Biochemist: The target is a DUF3783 domain-containing protein from Euryarchaeota: MKKQKHIVIYGYNKEDVNKLIIFLENKLDVKLEIISASGKESFKIADILENSESTFFEEKEEKVVMFLDFLDEEIRYLLYNFSEINIPKPLFCVLTEHNIEWNFDKLIMDLKEERKHFEEKRKSESSC

The starting design is a 64-residue minibinder: SEEERKRIIGALLFSIALRLIIKYGKKGGPHVDFLADYDFNEMSDEEFEKVAKNIEEYFEKKNQ

A model of the two together, with the target as the first chain:
Amino acid sequence: MKKQKHIVIYGYNKEDVNKLIIFLENKLDVKLEIISASGKESFKIADILENSESTFFEEKEEKVVMFLDFLDEEIRYLLYNFSEINIPKPLFCVLTEHNIEWNFDKLIMDLKEERKHFEEKRKSESSC
Amino acid sequence: SEEERKRIIGALLFSIALRLIIKYGKKGGPHVDFLADYDFNEMSDEEFEKVAKNIEEYFEKKNQ
């Protein structure tokens, strides 16, 4: 019996969401429950999770994938093989007891800052 | 085998780094995709210490 996993998705159109679902369910042998944050940018993540019935998917410049109950090895697999899906790379994050209280737009802004920091740090270290 | 040993150690290092991000990222939305920039299977102890310190330093500043 396949284990059910939950994931929050933002910023992808329906076609790209389907590509992600197919990839993950086949590679990880799981059943995905998708929670769309499209149109819910001002809502707390806790509220988005509680009202997860939406099938609305709206393409945005910023894309987010949030893991809710994935094993570390499942997260590692997706991070290292994401390019095989041929969809734009998202900001990847995990749900925590702290960020669940944030509005989703705050999450997006914070993730962008963190990505830039670590990308710039890695580049400066390798240029030496 | 050596390859299996490398994969096991790499998976452990990945998990430790992920836990550090969660531990220190209390005020951040712990962004995890930069972990894919590293090859944990081939990472030396010195390289991992640098990764761990970068994680700690970023979130210490953010928590100030």
């Amino acid at each position: 019996m396949k284990k059910q996993k939950h994931i929050v998705i933002y910023g992808y159109n329906k076609e790209d969401v389907n590509k992600l679902i197919i990839f993950l369910e086949n590679k990880l042998d799981v059943k995905l429950e998708i929670i769309s944050a499209s149109g819910k940018e001002s809502f707390k993540i806790a509220d988005i999770l509680e009202n997860s019935e939406s099938t609305f998917f709206e393409e945005k410049e910023e894309k987010v994938v949030m893991f809710l109950d994935f094993l570390d090895e499942e997260i590692r697999y997706l991070l290292y093989n994401f390019s095989e899906i041929n969809i734009p790379k998202p900001l990847f994050c995990v749900l925590t007891e702290h960020n669940i209280e944030w509005n989703f737009d705050k999450l997006i802004m914070d993730l962008k800052e963190e990505r830039k920091h670590f990308e710039e740090k890695r580049k400066s270290e390798s240029s030496c | 085998s050596e390859e299996e040993r490398k994969r096991i150690i790499g998976a452990l290092l990945f998990s430790i780094a992920l836990r550090l991000i969660i531990k220190y990222g209390k005020k951040g939305g712990p962004h995890v995709d930069f972990l894919a920039d590293y090859d944990f299977n081939e990472m030396s102890d010195e390289e991992f210490e640098k990764v761990a310190k970068n994680i700690e330093e970023y979130f210490e500043k953010k928590n100030q």

Where do they meet?

Structural biologist: Binder helix 1 lies against the target helix bearing Asp72, Arg76 and Tyr80. The following binder loop runs beside the target strand around Phe92, while binder helices 2 and 3 reach the target helix spanning Asp110 to Glu125. Every structure here is a model, and every verdict on binding is computed rather than measured.

Biochemist: Take H31E, L35A and Y58Q. The binder's loop His31 touches target Leu91, Glu114 and Arg115, its Leu35 backbone bonds to target Tyr80, and its Tyr58 rests on target Glu114, His117 and Phe118. Is this mutant an upgrade?

Structural biologist: No, a large predicted downgrade, with no reliable placement on the target. Putting an acid near target Glu114 and removing an aromatic ring from helix 3 could both hurt, but their effects are inseparable here.

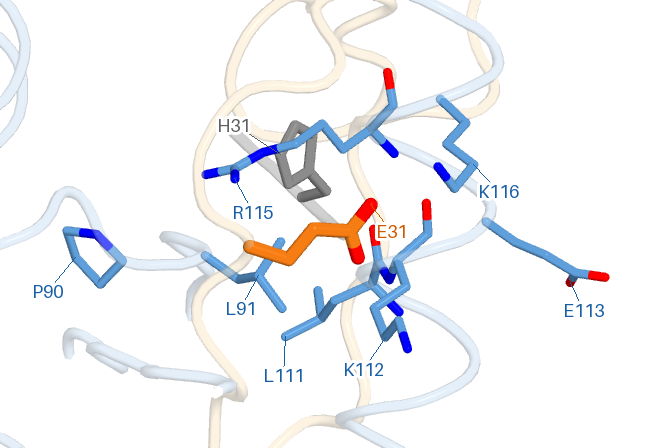
H31E laid onto the earlier pose near target Leu91 and Arg115, with the old side chain gray, the new one orange and target residues blue. In every panel, a dashed line is a polar contact in that particular model; only those that persist from model to model count as bonds in the text.

Biochemist: H31S and K62Q replace that histidine and a helix 3 lysine that forms salt bridges with target Asp110 and Glu114. My colleague expects poorer binding. Do you?

Structural biologist: No, predicted binding is stronger, and this becomes the current lead. Binder Ser31 keeps the backbone hydrogen bond to target Glu114, while binder Gln62 has no lasting partner. Perhaps the small serine fits the loop well enough to outweigh the lost bridges.

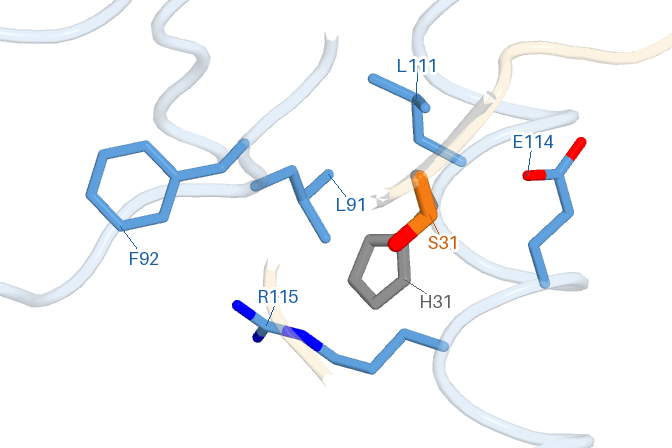
H31S beside target Leu91, Glu114 and Arg115.

Biochemist: I can only fund improvements. Does G29P with F40V and Y58F qualify? The binder's Gly29 backbone bonds to target Asn99, Asp110 and Glu114, its Phe40 grazes target Arg76 and Tyr80, and its Tyr58 leans on the target helix.

Structural biologist: It doesn't; predicted binding falls sharply, and no dependable complex emerges. Proline lacks an amide hydrogen and restricts the backbone, so it may disrupt the loop, though the other swaps could contribute.

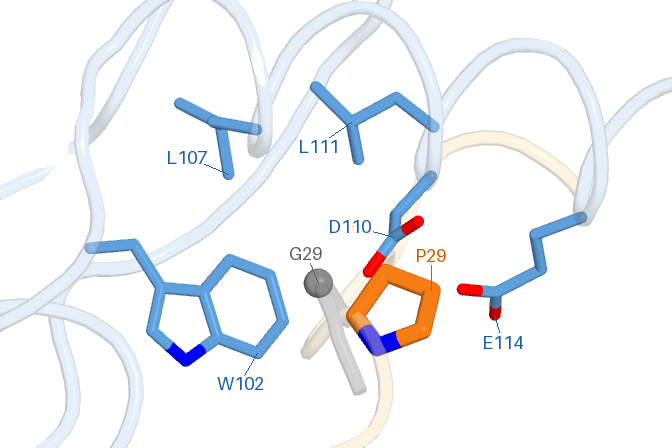
G29P near target Trp102, Asp110 and Glu114.

Biochemist: L35M alone changes the helix 2 residue whose backbone bonds to target Tyr80. Does it gain or lose affinity?

Structural biologist: Neither; computed affinity is about unchanged, so leucine stays. The bond persists, presumably because either side chain supports the same backbone.

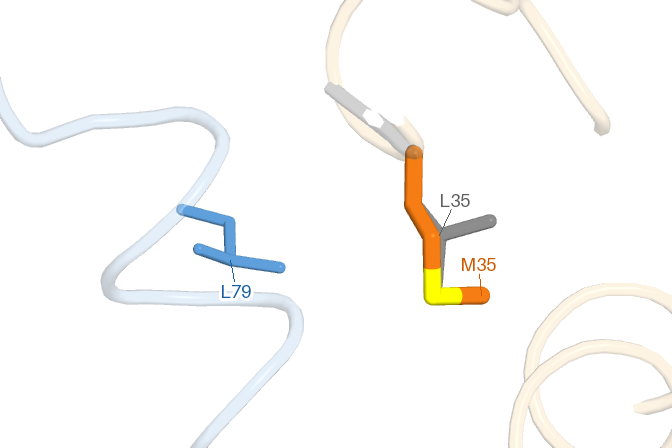
L35M beside target Leu79.

Biochemist: Binder Asn54, in helix 3, touches target Lys121 and hydrogen-bonds to target Glu125. Is N54Q an upgrade?

Structural biologist: More of a predicted sidegrade, and it isn't kept. Glutamine still meets Lys121 but loses the Glu125 bond, which may matter little or be offset by contacts shifting elsewhere.

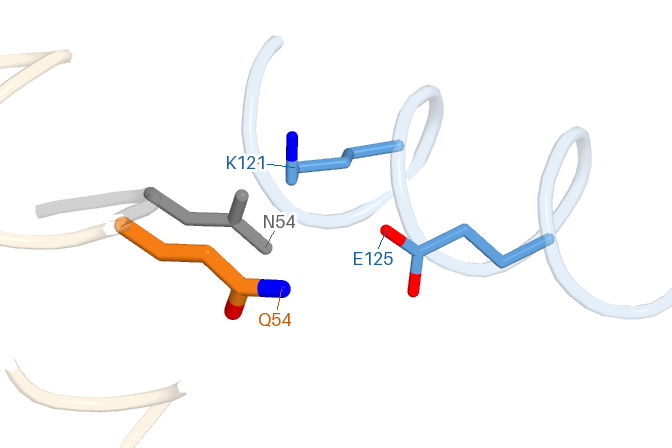
N54Q with target Lys121 and Glu125.

Biochemist: My colleague suspects F14E, G28K and P30E weaken binding. Binder Phe14 nestles against target Ile75, Arg76, Leu79 and Tyr80. In the binder loop, Gly28 skims the target and Pro30 rests on target Val94 and Thr96. Your opinion?

Structural biologist: The prediction agrees: far weaker, with no trustworthy pose. Burying a charge in a largely hydrophobic patch is a plausible cause, as is reshaping the loop.

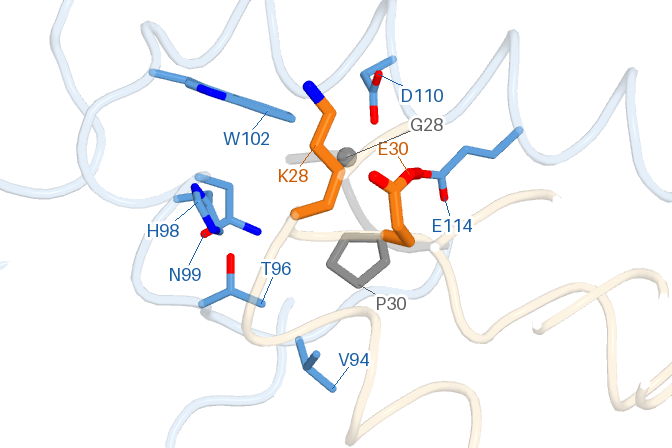
P30E and G28K near target Val94, Thr96, Asn99 and Asp110.

Biochemist: Does A11K with D33S and A36S earn my budget? Binder Ala11 brushes target Arg76, binder Asp33 touches target Phe92 and pairs with target Arg115, and binder Ala36 meets target Leu79 and Tyr80.

Structural biologist: It doesn't; modelled binding goes down. The lysine brings positive charge beside Arg76, and the Arg115 salt bridge disappears. Those costs probably exceed the value of the serines' new hydrogen bonds to target Phe92 and Lys89.

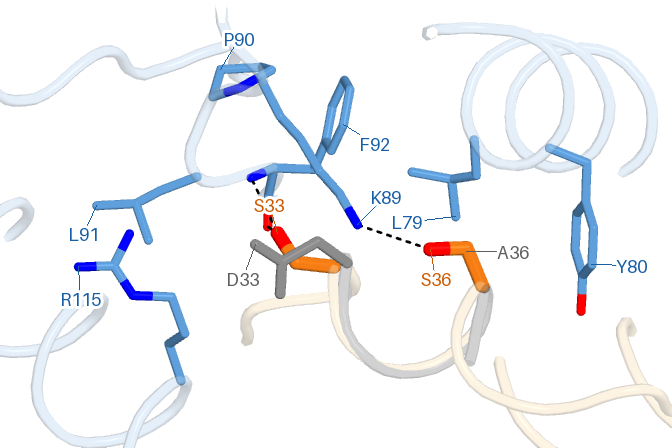
D33S and A36S among target Leu79, Lys89, Phe92 and Arg115.

Biochemist: Consider A11V, L18A and D37T. Besides that alanine, they replace binder Leu18, against target Asp72, and binder Asp37, which contacts target Arg122. Is affinity gained or lost?

Structural biologist: A heavy loss is predicted, and the binder finds no convincing position. Trimming leucine may leave a gap, and beta-branched valine and threonine may unsettle their helices.

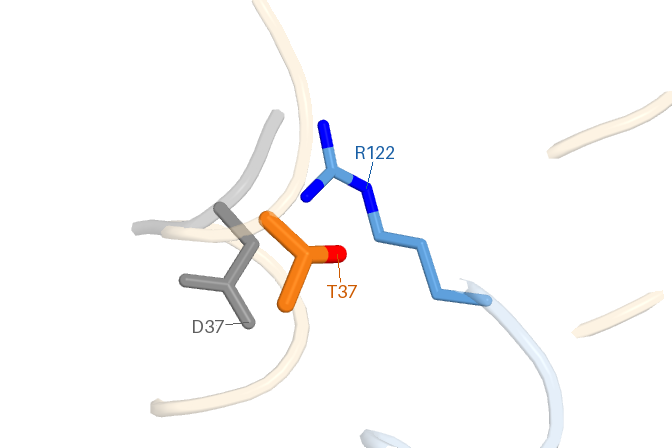
D37T laid onto the earlier pose beside target Arg122.

Biochemist: Binder Val32 pairs its backbone with target Phe92 and touches target Cys93, while binder Asn54 bonds to target Glu125. Is V32M with N54E an upgrade?

Structural biologist: No, a predicted downgrade. Methionine reaches further, to target Phe67, Leu79 and Val94, but binder Pro30 loses its Val94 contact, and the new glutamate sits near Glu125. Loop crowding or charge repulsion could outweigh the extra packing.

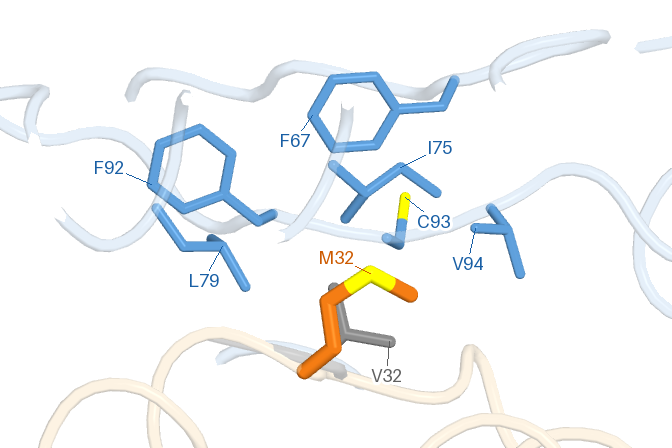
V32M among target Phe67, Leu79, Phe92 and Val94.

Biochemist: Binder Gly10 only grazes target Arg76, and binder Ile55 hardly reaches target Phe118. Do G10W and I55T bind more poorly, as my colleague thinks?

Structural biologist: Yes, far more poorly in the prediction, with no credible docking. Such light contacts don't explain it. Added bulk in helix 1 or polarity in helix 3 might disturb the binder's own fold.

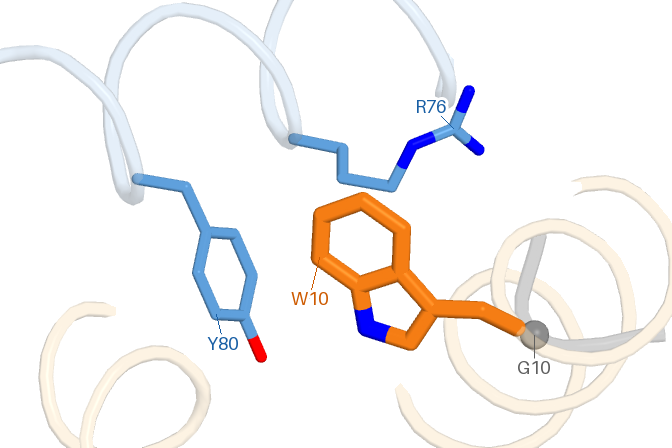
G10W near target Arg76 and Tyr80.

Biochemist: V32R, F34M and N54R change the strand-pairing valine, a helix 2 phenylalanine lying on target Phe118, and the asparagine beside target Lys121. Worth funding?

Structural biologist: No; expected binding drops steeply, leaving the pose uncertain. Arginine may suit neither the valine's nonpolar surroundings nor a neighboring lysine, and methionine gives up ring-to-ring packing.

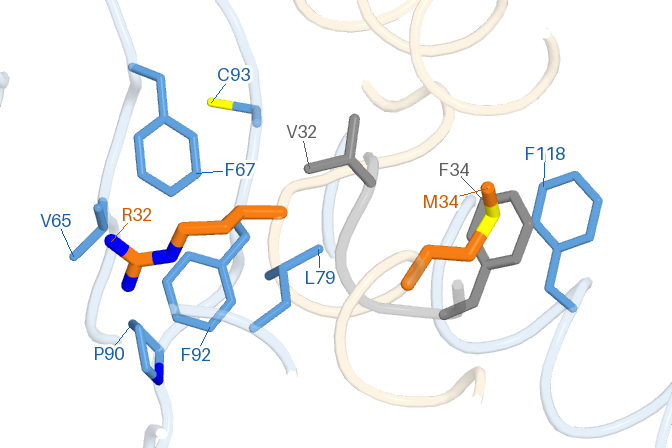
V32R and F34M laid onto the earlier pose near target Phe92, Cys93 and Phe118.

Biochemist: Does affinity rise or fall with F14M, Y38F and F59R? Binder Phe14 covers the patch around target Leu79, binder Tyr38 contacts target Tyr80 and Arg122, and binder Phe59 lies against target Glu114 and Phe118.

Structural biologist: Predicted affinity falls a long way, and no arrangement is reliable. Losing aromatic packing from helices 1 and 3 is a reasonable guess, though no single swap can be blamed.

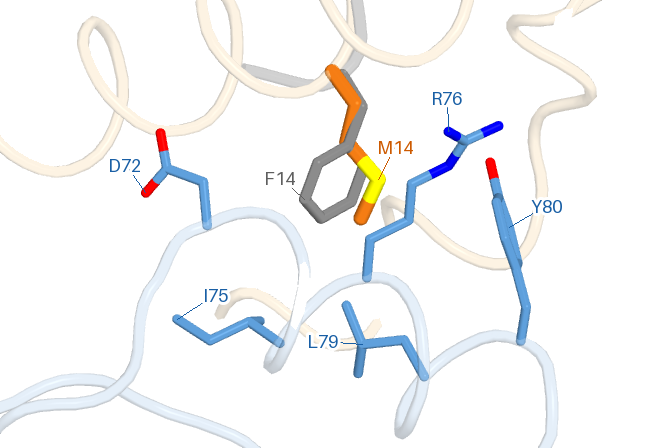
F14M facing target Ile75, Arg76, Leu79 and Tyr80.

Biochemist: Ser15, in binder helix 1, hydrogen-bonds to target Asp72. Is S15H an upgrade?

Structural biologist: A sidegrade by prediction, so serine remains. Histidine also bonds to Asp72, apparently doing the same job.

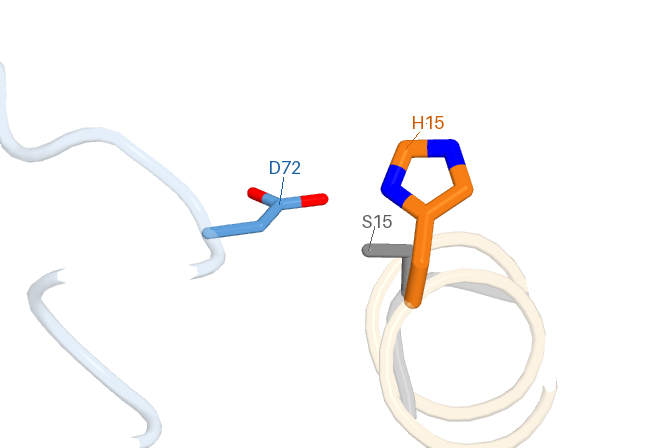
S15H beside target Asp72.

Biochemist: Q62K returns lysine to where binder Gln62 has no steady partner. My colleague expects weaker binding than the current lead. Is that so?

Structural biologist: No, predicted binding is far stronger, and this becomes the current lead. The salt bridges to target Asp110 and Glu114 return, suggesting that this acidic patch rewards positive charge. Only H31S now differs from the start, so that swap helps on its own.

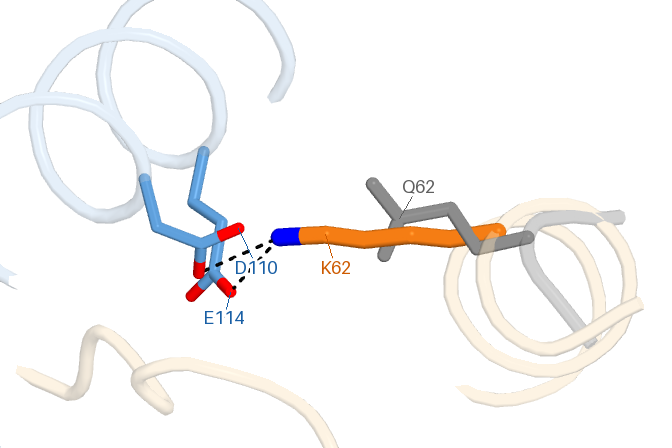
Q62K with target Asp110 and Glu114.

Biochemist: Would F14N, K27H and N54D qualify for funding? They replace the ring on the target's Leu79 patch, a loop lysine against target His98, and an asparagine now contacting target His117, Phe118 and Lys121.

Structural biologist: They wouldn't; computed binding plunges, without a well-defined complex. Small, polar asparagine probably cannot cover the patch as phenylalanine does, although the accompanying swaps cloud that reading.

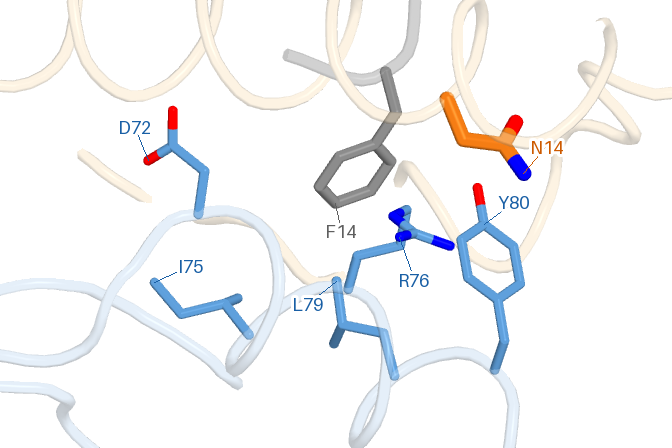
F14N facing target Ile75, Arg76, Leu79 and Tyr80.

Biochemist: Tell me whether G25S, E56I and F59Y gain or lose affinity. Binder Gly25 and Glu56 have no persistent target contacts, and binder Phe59 rests on target Glu114 and Phe118.

Structural biologist: They gain predicted affinity, and all three enter the current lead. Tyrosine preserves the ring's packing and adds a hydrogen bond to Glu114. The serine skims target Thr96 and His98, and the isoleucine stays off the interface. The tyrosine hydroxyl is an appealing explanation, but no mutant isolates it.

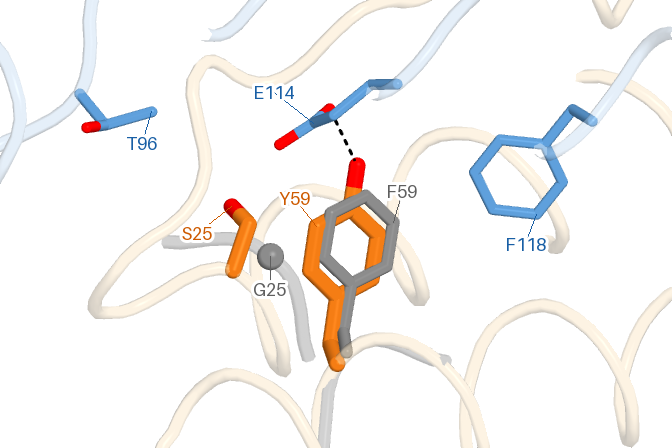
F59Y and G25S with target Thr96, Glu114 and Phe118.

Biochemist: Binder Pro30 sits on target Val94 and Thr96, and binder Asp33 engages target Phe92 and Arg115. Is P30W with D33E an upgrade?

Structural biologist: No, a large predicted downgrade. Yet tryptophan adds backbone bonds to target Val94 and Glu114 and reaches target His98, Asn99 and Trp102, while glutamate keeps aspartate's partners. The contacts don't account for the drop; losing proline's rigidity might.

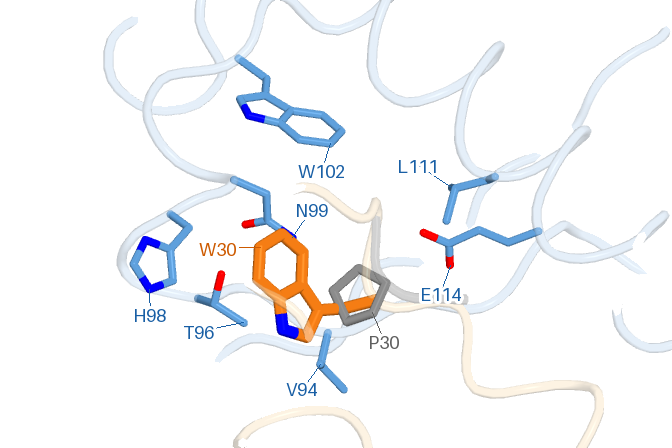
P30W among target Val94, Thr96, His98 and Trp102.

Biochemist: P30I alone replaces that proline on target Val94 and Thr96. Does it bind more poorly, as my colleague believes?

Structural biologist: Yes, modelled binding is weaker. Isoleucine keeps that packing and adds backbone bonds to target Val94 and Glu114, though binder Asp33 loses its bond to target Phe92. Proline may be valuable for holding the loop in shape.

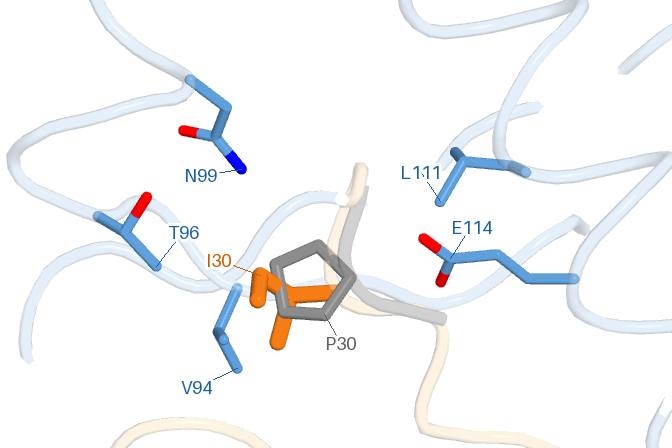
P30I beside target Val94, Thr96 and Glu114.

Biochemist: Which design comes out best?

Structural biologist: The one carrying G25S, H31S, E56I and F59Y, predicted to bind far better than the start and with a confidently modelled interface: SEEERKRIIGALLFSIALRLIIKYSKKGGPSVDFLADYDFNEMSDEEFEKVAKNIIEYYEKKNQ

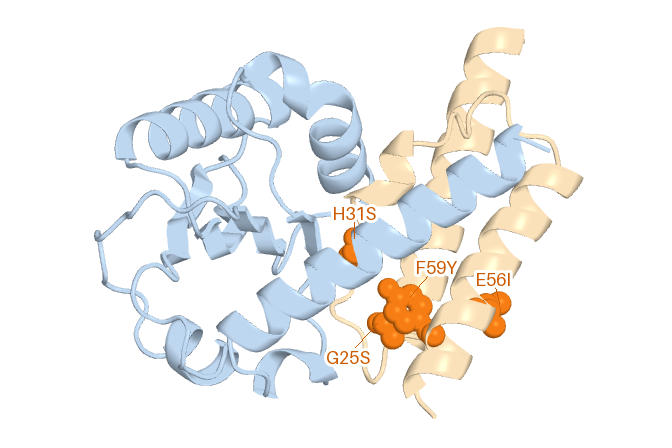
The final complex, target pale blue and binder pale orange, with side chains that differ from the start as orange spheres.

Biochemist: So what does this target want?

Structural biologist: The predictions most clearly favor lysine at binder position 62, facing target Asp110 and Glu114, a small serine at 31, and proline at 30, against target Val94 and Thr96.

Less directly, combined swaps favor binder Phe14 on the hydrophobic patch around target Leu79, and binder aromatics Phe34, Tyr58 and Tyr59 around target Phe118. They also support keeping binder Gly29 in the loop, compact Val32 along the target strand, and Asp33 opposite target Arg115. Binder positions 15, 35 and 54 each tolerate the single swap described, without benefit.

The predictions discourage charges in nonpolar patches, like charges side by side, and bulkier residues at binder positions 30 and 32, even when they add contacts.